The target is geranylgeranyl pyrophosphate synthase from Halobacteria: MSATPLEQRRRRIDDRLEAVLTTVDPPALRDRLQRIVLAGGKRVRPLLTVCVADALDGDTETAVRYAAGIKLVHAASLVVDDIVDTAATRRGAPAAWVSFGPDGAVVASDGLIGEAFTLFAPTD

The starting design is a 93-residue minibinder: SPELIEAIFLADRLMDLDPESEEFDEVLAKILKAVRKAKLRNARALAEEIKKLIGEADPDERRPGAPLRASVREIVEEKVAAGATPDDASLNN

Structure prediction before any mutation:
């Protein structure tokens, strides 16, 4: 089976997201973040950032790290948007605030942002 | 490098913009200018790849973020330009 460059980039982004989310405690929060972040989607926004970085001949590890962080921040912003807009559904499933309650959704959004900043930090 | 990080966040910004808007064209031009400076051939390939990816995005992937995302982007870009790391990632510092 041969994977296209975009499929390889998508897999690298997904692997990085899985790796960072697996480290989240407690397990209940980890499960919620995984549901928010890993539940489908084509990864276009993070893919676009990796494509730009590659076109600049940038460091691939840095690009994938930032792409994963951008995905987490965008996911957090959508959780917040659904709370503010009182939207009951997202992609045909209950919105995070419906599933976890408003307080749980805020905690999840904060968790996503925290993990994103670990990805943006240099790996000295 | 600060230039790489800036380009990454410009790409993120591009997803927030209406492809028919002036702002989209301005951000795209900044990205392509940086790419042309690095390797001219990459700019045309990237422009076509951007069009394809934007056409494949579903509505959620193109939803502009709340002000939260703009604030996060600004913090990271400032820290990278100053050579510092974001404070909430202390385990790596």
């Amino acid at each position: 089976m041969s994977a296209t460059p975009l499929e390889q980039r998508r897999r690298r982004i997904d692997d990085r997201l899985e790796a960072v989310l697996t480290t989240v405690d407690p397990p209940a929060l980890r499960d919620r973040l995984q549901r928010i972040v890993l539940a489908g989607g084509k990864r276009v926004r993070p893919l676009l950032t990796v494509c730009v970085a590659d076109a600049l001949d940038g460091d691939t590890e840095t690009a994938v790290r930032y792409a994963a962080g951008i995905k987490l921040v965008h996911a957090a912003s959508l959780v917040v948007d659904d709370i503010v807009d009182t939207a009951a559904t997202r992609r045909g499933a209950p919105a995070a605030w419906v599933s976890f309650g408003p307080d749980g959704a805020v905690v999840a959004s904060d968790g996503l942002i925290g993990e994103a900043f670990t990805l943006f930090a240099p790996t000295d | 490098s600060p230039e790489l990080i800036e380009a990454i966040f410009l790409a993120d910004r591009l997803m927030d913009l209406d492809p028919e808007s002036e702002e989209f064209d301005e951000v795209l031009a900044k990205i392509l200018k940086a790419v042309r400076k690095a390797k001219l051939r990459n700019a045309r390939a990237l422009a076509e790849e951007i069009k394809k990816l934007i056409g494949e995005a579903d509505p959620d992937e193109r939803r502009p973020g709340a002000p939260l995302r703009a604030s996060v982007r600004e913090i990271v870009e400032e820290k990278v330009a100053a050579g510092a790391t974001p404070d909430d990632a202390s385990l790596n510092n």

The site has a hydrophobic stretch from target Val44 to Leu56, a patch around target Tyr66, Phe117 and Phe120, and a charged region including target Arg45, Arg90 and Arg91. The binder meets it with four helices and their loops. All structures and shifts in binding here are computed, and none has been checked by experiment. Each trial changes the template, meaning the best binder so far.

Problem 1: What do the loop changes Ala66 to Ser and Pro86 to Ser do?

Solution: They are predicted to be tolerated, with no real gain, so the template stays. Both original residues only graze the target, and the serines add no firm contact, so there is probably little at stake.

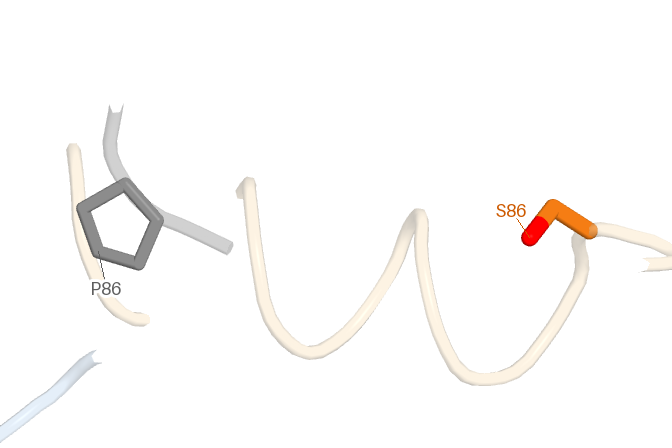
Pro86 to Ser, with the old binder overlaid on the new pose, the old side chain gray and the new orange; target residues, blue in close-ups, are too distant to appear. In every panel, a dashed line is a polar contact in that particular model; a bond that most other predictions lack is treated as absent in the text.

Problem 2: What if Ala66 to Ser is paired with Leu68 to Phe in helix 4?

Solution: The prediction is about even, and neither change is kept. Phe68 retains leucine's contact with target Ile113 and adds target Ala76 and Ser77, while Ser66 makes no lasting contact. The extra packing brings no net benefit in this pairing.

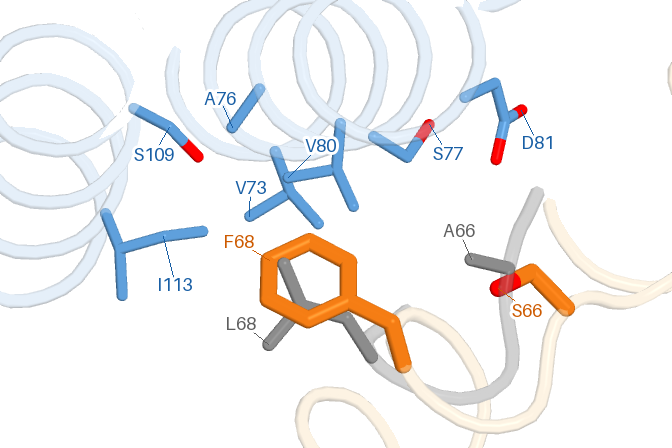
Leu68 to Phe and Ala66 to Ser, near target Ala76, Ser77 and Ile113.

Problem 3: How do Ala57 to Ile, in the loop after helix 3, and Val76 to Tyr, in helix 4, fare?

Solution: They bring a large predicted loss. Val76 nestles against target Tyr66, Phe117 and Phe120, whereas tyrosine finds no stable partner. Ile57 also loosens alanine's contact with target Val44. Either larger side chain may fit poorly.

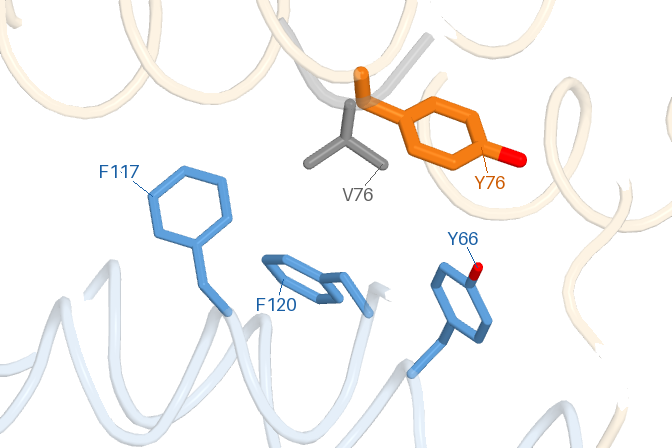
Val76 to Tyr, with target Tyr66, Phe117 and Phe120.

Problem 4: What follows from Leu46 to Phe in helix 3 and Lys79 to Tyr in helix 4?

Solution: The pair comes out ahead in the prediction and becomes the template. Phe46 covers target Cys51, Val52 and Ala55, as leucine did, and neither residue at 79 holds a contact. Nearby, binder Ala34, Leu40 and Arg41 settle against target Leu56, Asp57 and Ala55, while binder Val35 and Asn42 lose contacts. The ring may reseat this edge, though neither change is tested alone.

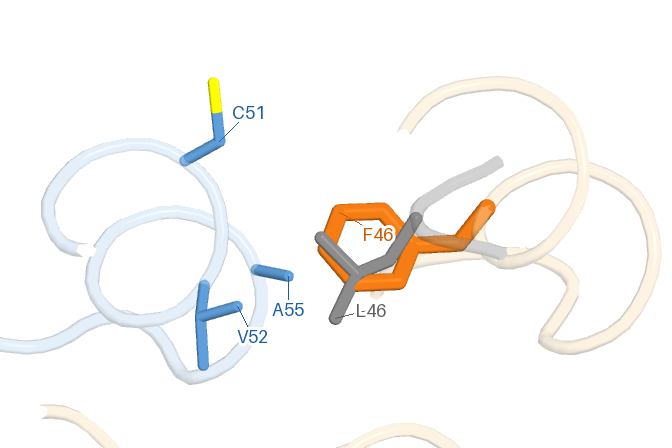
Leu46 to Phe, with target Cys51, Val52 and Ala55.

Problem 5: What about Leu4 to Glu in helix 1 and Leu53 to Phe in helix 3?

Solution: This is computed to be unfavorable. Glu4 gains a hydrogen bond to the backbone of target Asp59 but gives up leucine's packing on target Thr62. Phe53 adds target Leu6, yet binder Phe46 loses target Cys51, which may reflect crowding between the rings.

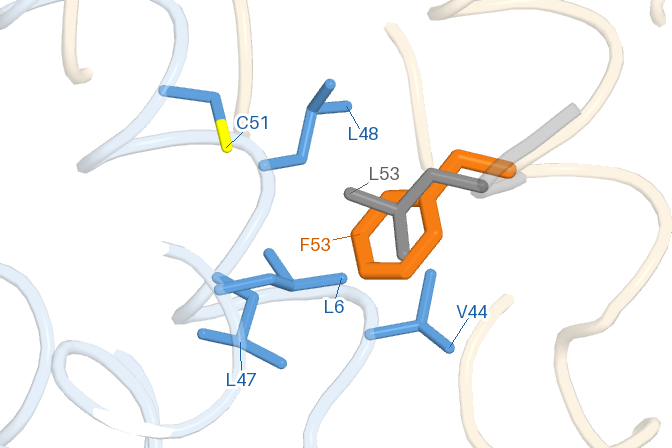
Leu53 to Phe, with target Leu6, Val44, Leu47, Leu48 and Cys51.

Problem 6: What happens with Phe46 to Leu and, in the loop after helix 3, Glu61 to Asp?

Solution: The predicted effect is strongly negative. Leu46 touches the same target residues as the ring, but the contacts gained by binder Ala34, Leu40 and Arg41 disappear. Asp61 still hydrogen-bonds to the backbone of target Val44 but loses that of target Arg43, plausibly because it is shorter.

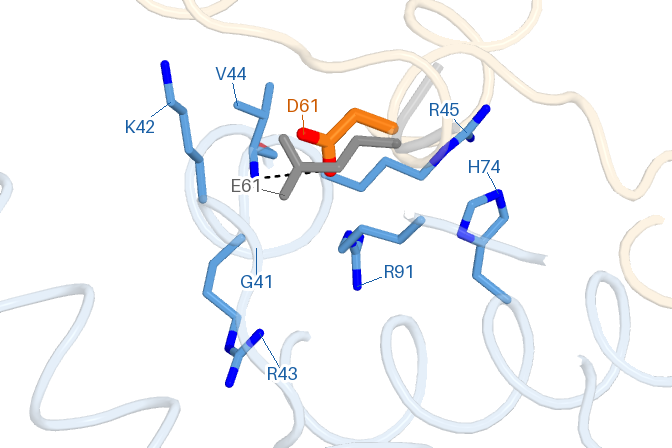
Glu61 to Asp, with target Lys42, Arg43, Val44 and Arg45.

Problem 7: Where do Ala11 to Met in helix 1 and Val76 to Trp lead?

Solution: They come out behind in the prediction. Ala11 fits against target Leu48, Thr49 and Val52; methionine loses Thr49, and binder Ile31 slips off target Val52, suggesting tight space. Trp76 adds packing and a hydrogen bond with target Tyr66, without rescuing the pair.

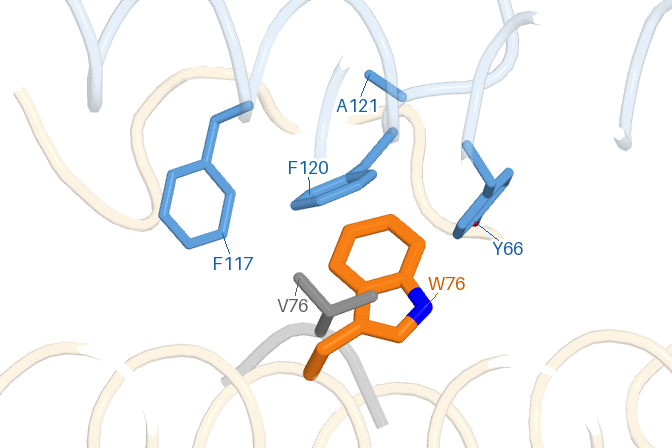
Val76 to Trp, with target Tyr66, Phe117 and Phe120.

Problem 8: And Val76 to Trp alongside Val35 to Leu in helix 2?

Solution: This is a predicted loss too. Trp76 again bonds to target Tyr66, and Leu35 presses on target Ala55 and Leu56, which valine only brushes. However, binder Ala34, Leu40 and Arg41 lose their contacts, so added bulk may simply displace existing packing.

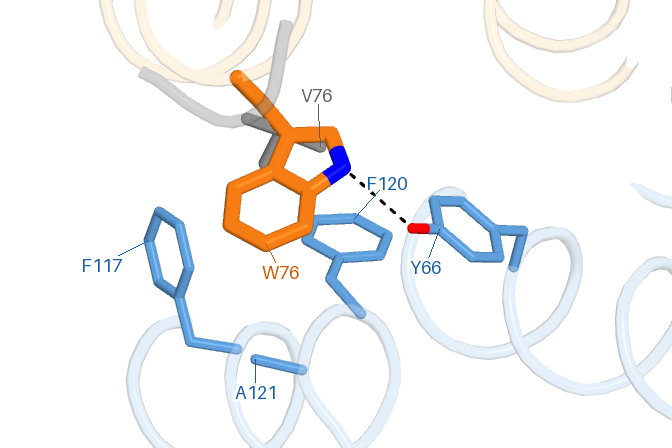
Val76 to Trp, with target Tyr66, Phe117, Phe120 and Ala121.

Problem 9: How does the binder respond to Leu4 to Thr and Val35 to Met?

Solution: The pair is predicted to be very damaging. Leu4 spans target Ala53, Gly58 and Thr62, while the shorter threonine reaches only Ala53. Met35 lies against target Ala55 and Leu56, but binder Ala38, Leu40 and Arg41 lose contacts along that edge.

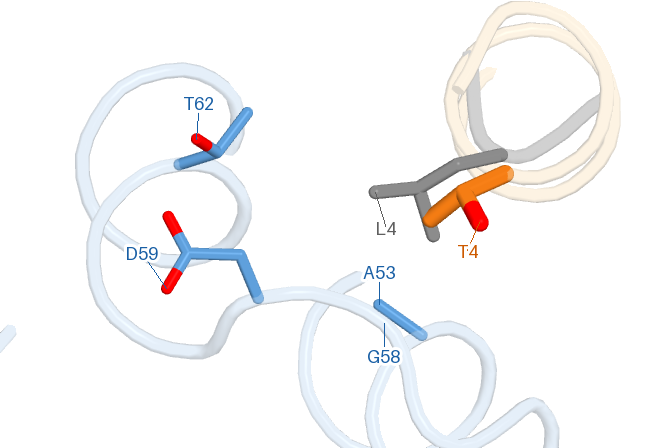
Leu4 to Thr, with target Ala53, Gly58 and Thr62.

Problem 10: What comes of the loop changes Asp60 to Ser and Gly65 to Val?

Solution: The predicted effect is neutral, so the template stands. Ser60 gives up salt bridges to target Arg90 and Arg91 and merely touches Arg91. Val65 loses glycine's faint contacts. Those bridges appear dispensable, perhaps because water competes for the charges.

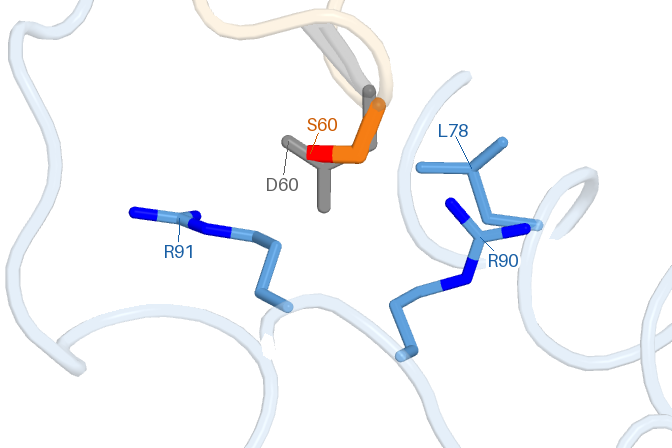
Asp60 to Ser, with target Leu78, Arg90 and Arg91.

Problem 11: What is the effect of Asp12 to Leu in helix 1 together with Leu68 to Phe?

Solution: It is computed to be highly unfavorable. Asp12 forms a salt bridge and a backbone hydrogen bond with target Arg45; leucine only packs there, and binder Phe9 loses target Tyr66 and Ile70. Phe68 trades target Ile113 for Val80. As Phe68 was tolerated earlier, the missing charge is the likelier cause.

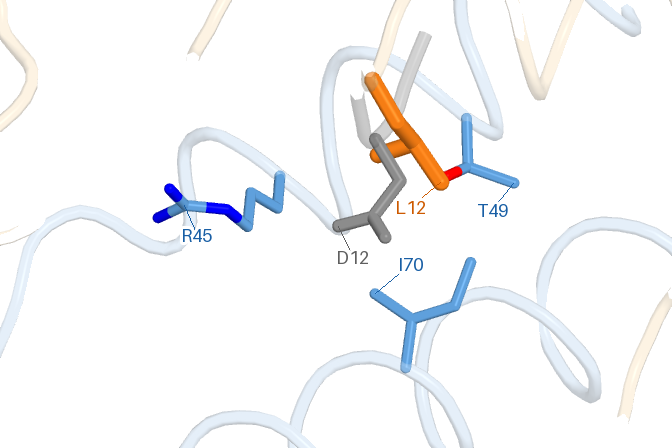
Asp12 to Leu, with target Arg45, Thr49 and Ile70.

Problem 12: How do Leu53 to Ile and the loop change Asp58 to Pro turn out?

Solution: They fall far behind in the prediction, with no reliable placement on the target. In the template, Leu53 rests on target Val44, Leu47 and Leu48, and Asp58 pairs with target Lys42 and Arg91. Isoleucine branches closer to the backbone, while proline removes a charge and constrains the loop; either could be disruptive.

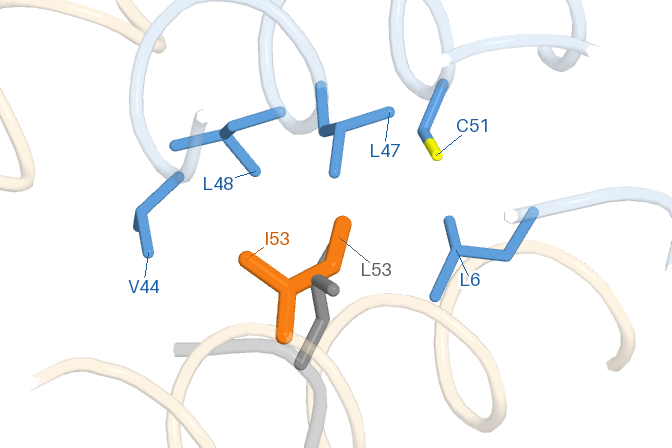
Leu53 to Ile, with target Val44, Leu47 and Leu48.

Problem 13: What does Asp16 to Ser in helix 1 do when combined with Phe46 to Leu?

Solution: The result is a large predicted loss. Ser16 replaces a salt bridge to target Arg45 with an uncharged hydrogen bond. With Leu46, binder Ala34, Leu40 and Arg41 again let go, supporting the idea that the ring positions them. Both changes may contribute.

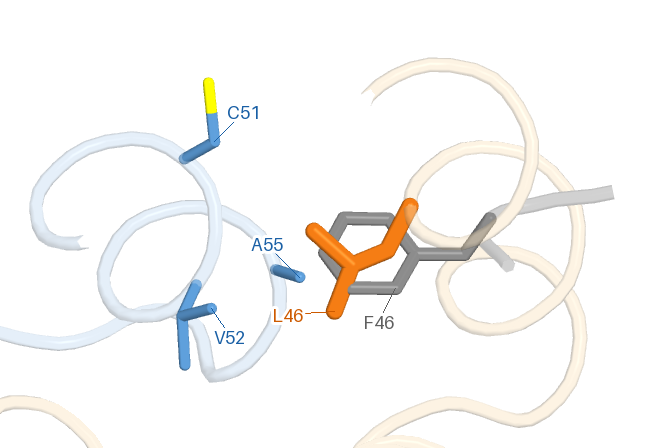
Phe46 to Leu, with target Cys51, Val52 and Ala55.

Problem 14: What about Ala7 to Ile in helix 1 plus Ala57 to Ile?

Solution: These are predicted to be severely damaging. Ile7 firms up a faint contact with target Leu56, and Ile57 stays on target Val44. But binder Ile54 loses target Leu48, and binder Glu56 and Asp58 lose their bonds to target Lys42. Both trials with Ile57 disturb this region, hinting that it needs a small residue.

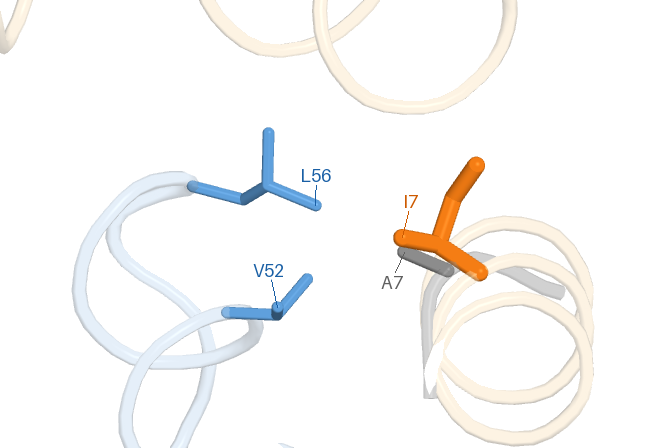
Ala7 to Ile, with target Val52 and Leu56.

Problem 15: What happens with Asp12 to Gln and Asp58 to Tyr?

Solution: The predicted effect is sharply negative, and the binder shifts on the target. Gln12 hydrogen-bonds to target Thr49 instead of holding target Arg45, while Tyr58 replaces none of aspartate's salt bridges. Binder Leu4 and Ile5 lose contacts too. One or both acids probably help fix the binder's position.

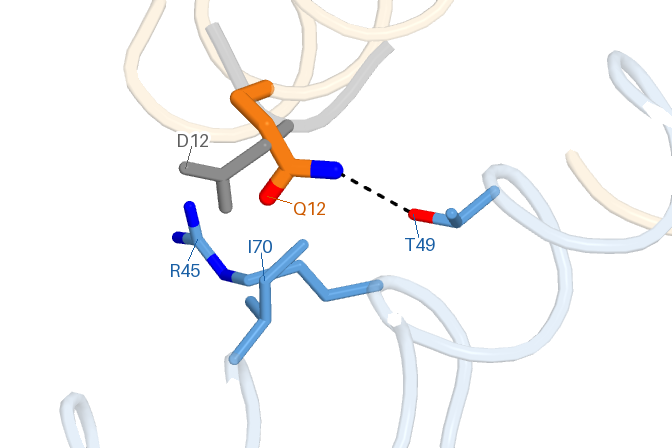
Asp12 to Gln, with target Arg45, Thr49 and Ile70.

Problem 16: How do Leu68 to Phe and Arg73 to Phe, both in helix 4, fare?

Solution: They are predicted to be advantageous, and both enter the template. Arg73 has no stable contact, whereas Phe73 covers target Ile70, Val73 and Phe120. Phe68 extends from target Ile113 to Ala76, Ser77 and Val80, and binder Ala66 gains a backbone hydrogen bond with target Ser77. Burying more nonpolar surface plausibly explains the gain, though the credit is joint.

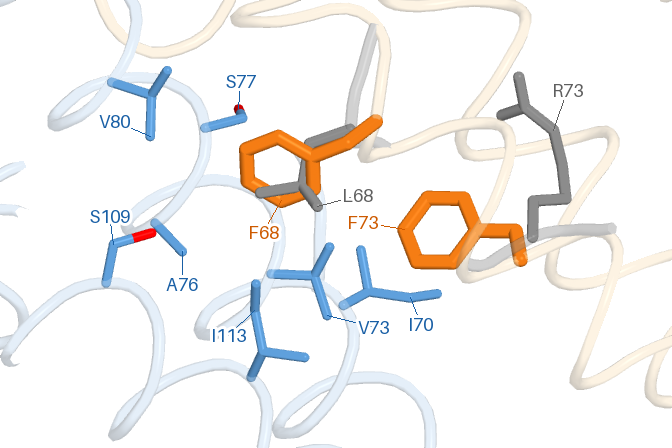
Leu68 to Phe and Arg73 to Phe, with target Ile70, Val73, Ala76, Ser77, Val80 and Ile113.

Problem 17: What follows from Ala34 to Gly in helix 2 and Phe73 to Leu?

Solution: The prediction hardly moves, and the template is retained. Gly34 only skims target Leu56, where alanine packs, and Leu73 keeps just target Phe120. Position 73 may need hydrophobic character more than a ring.

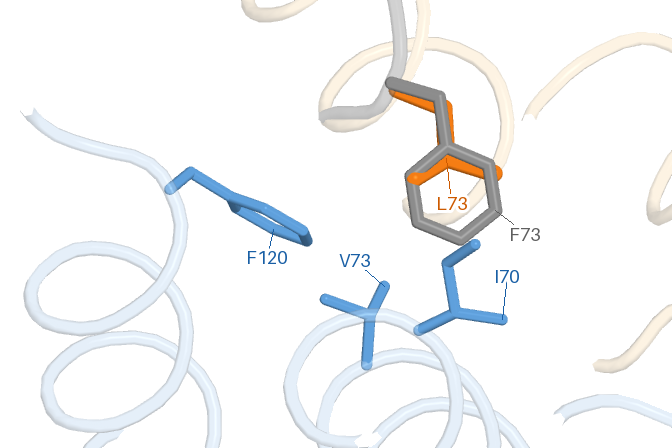
Phe73 to Leu, with target Ile70, Val73 and Phe120.

Problem 18: Where do Met15 to Asp in helix 1 and Asp60 to Gln lead?

Solution: They bring a steep predicted loss, leaving the binder's placement uncertain. Met15 lies against target Val44, Arg45 and Leu48, a largely greasy spot where a short acid should be costly. Gln60 removes the charge facing target Arg90 and Arg91, but serine was tolerated there, making Asp15 the stronger suspect.

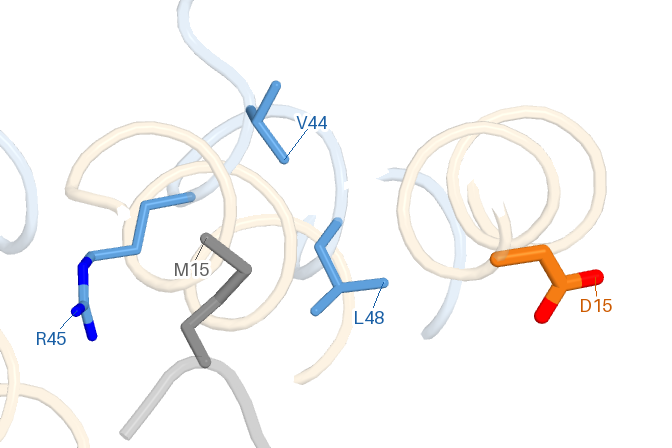
Met15 to Asp, overlaid on the earlier design's pose, with target Val44, Arg45 and Leu48.

Problem 19: What do Ile54 to Ser in helix 3 and the loop change Ala89 to Gly do?

Solution: They are computed to be strongly unfavorable. Ile54 packs against target Leu48, while serine only brushes target Val44. Neither residue at 89 holds the target, so lost hydrophobic packing is the likelier explanation, although glycine could loosen the binder itself.

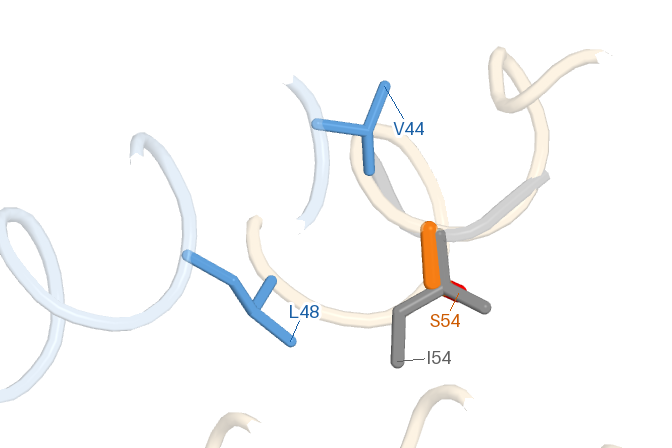
Ile54 to Ser, with target Val44 and Leu48.

The best design carries Leu46 to Phe, Lys79 to Tyr, Leu68 to Phe and Arg73 to Phe. It comes out far ahead of the start in the prediction, with a confidently modelled interface: SPELIEAIFLADRLMDLDPESEEFDEVLAKILKAVRKAKLRNARAFAEEIKKLIGEADPDERRPGAPFRASVFEIVEEYVAAGATPDDASLNN

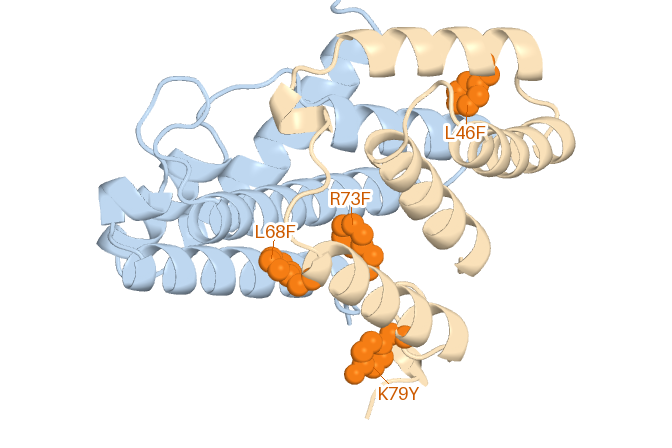
The final complex, with the target pale blue, the binder pale orange and side chains that differ from the start as orange spheres.

The predictions favor close hydrophobic cover of target Val44 to Leu56, supplied by binder Leu4, Met15, Phe46, Leu53 and Ile54, with small residues at 11 and 57. On helix 4, they favor Phe68 near target Ile113, phenylalanine or leucine at 73 near target Phe120, and compact Val76 against the target's aromatic patch.

Around the target's basic residues, they favor acids: binder Asp12 and Asp16 for target Arg45, Asp58 for target Arg91, and Glu61 for the backbone of target Lys42 to Val44. Binder Asp60 appears more negotiable.

Because the changes come in pairs, these preferences are inferences. The predictions argue against polar residues at binder positions 4, 15 and 54, removing the acids at 12, 16 and 58, and adding bulk at 11, 35, 57 or 76, where a new contact can come at a neighbor's expense.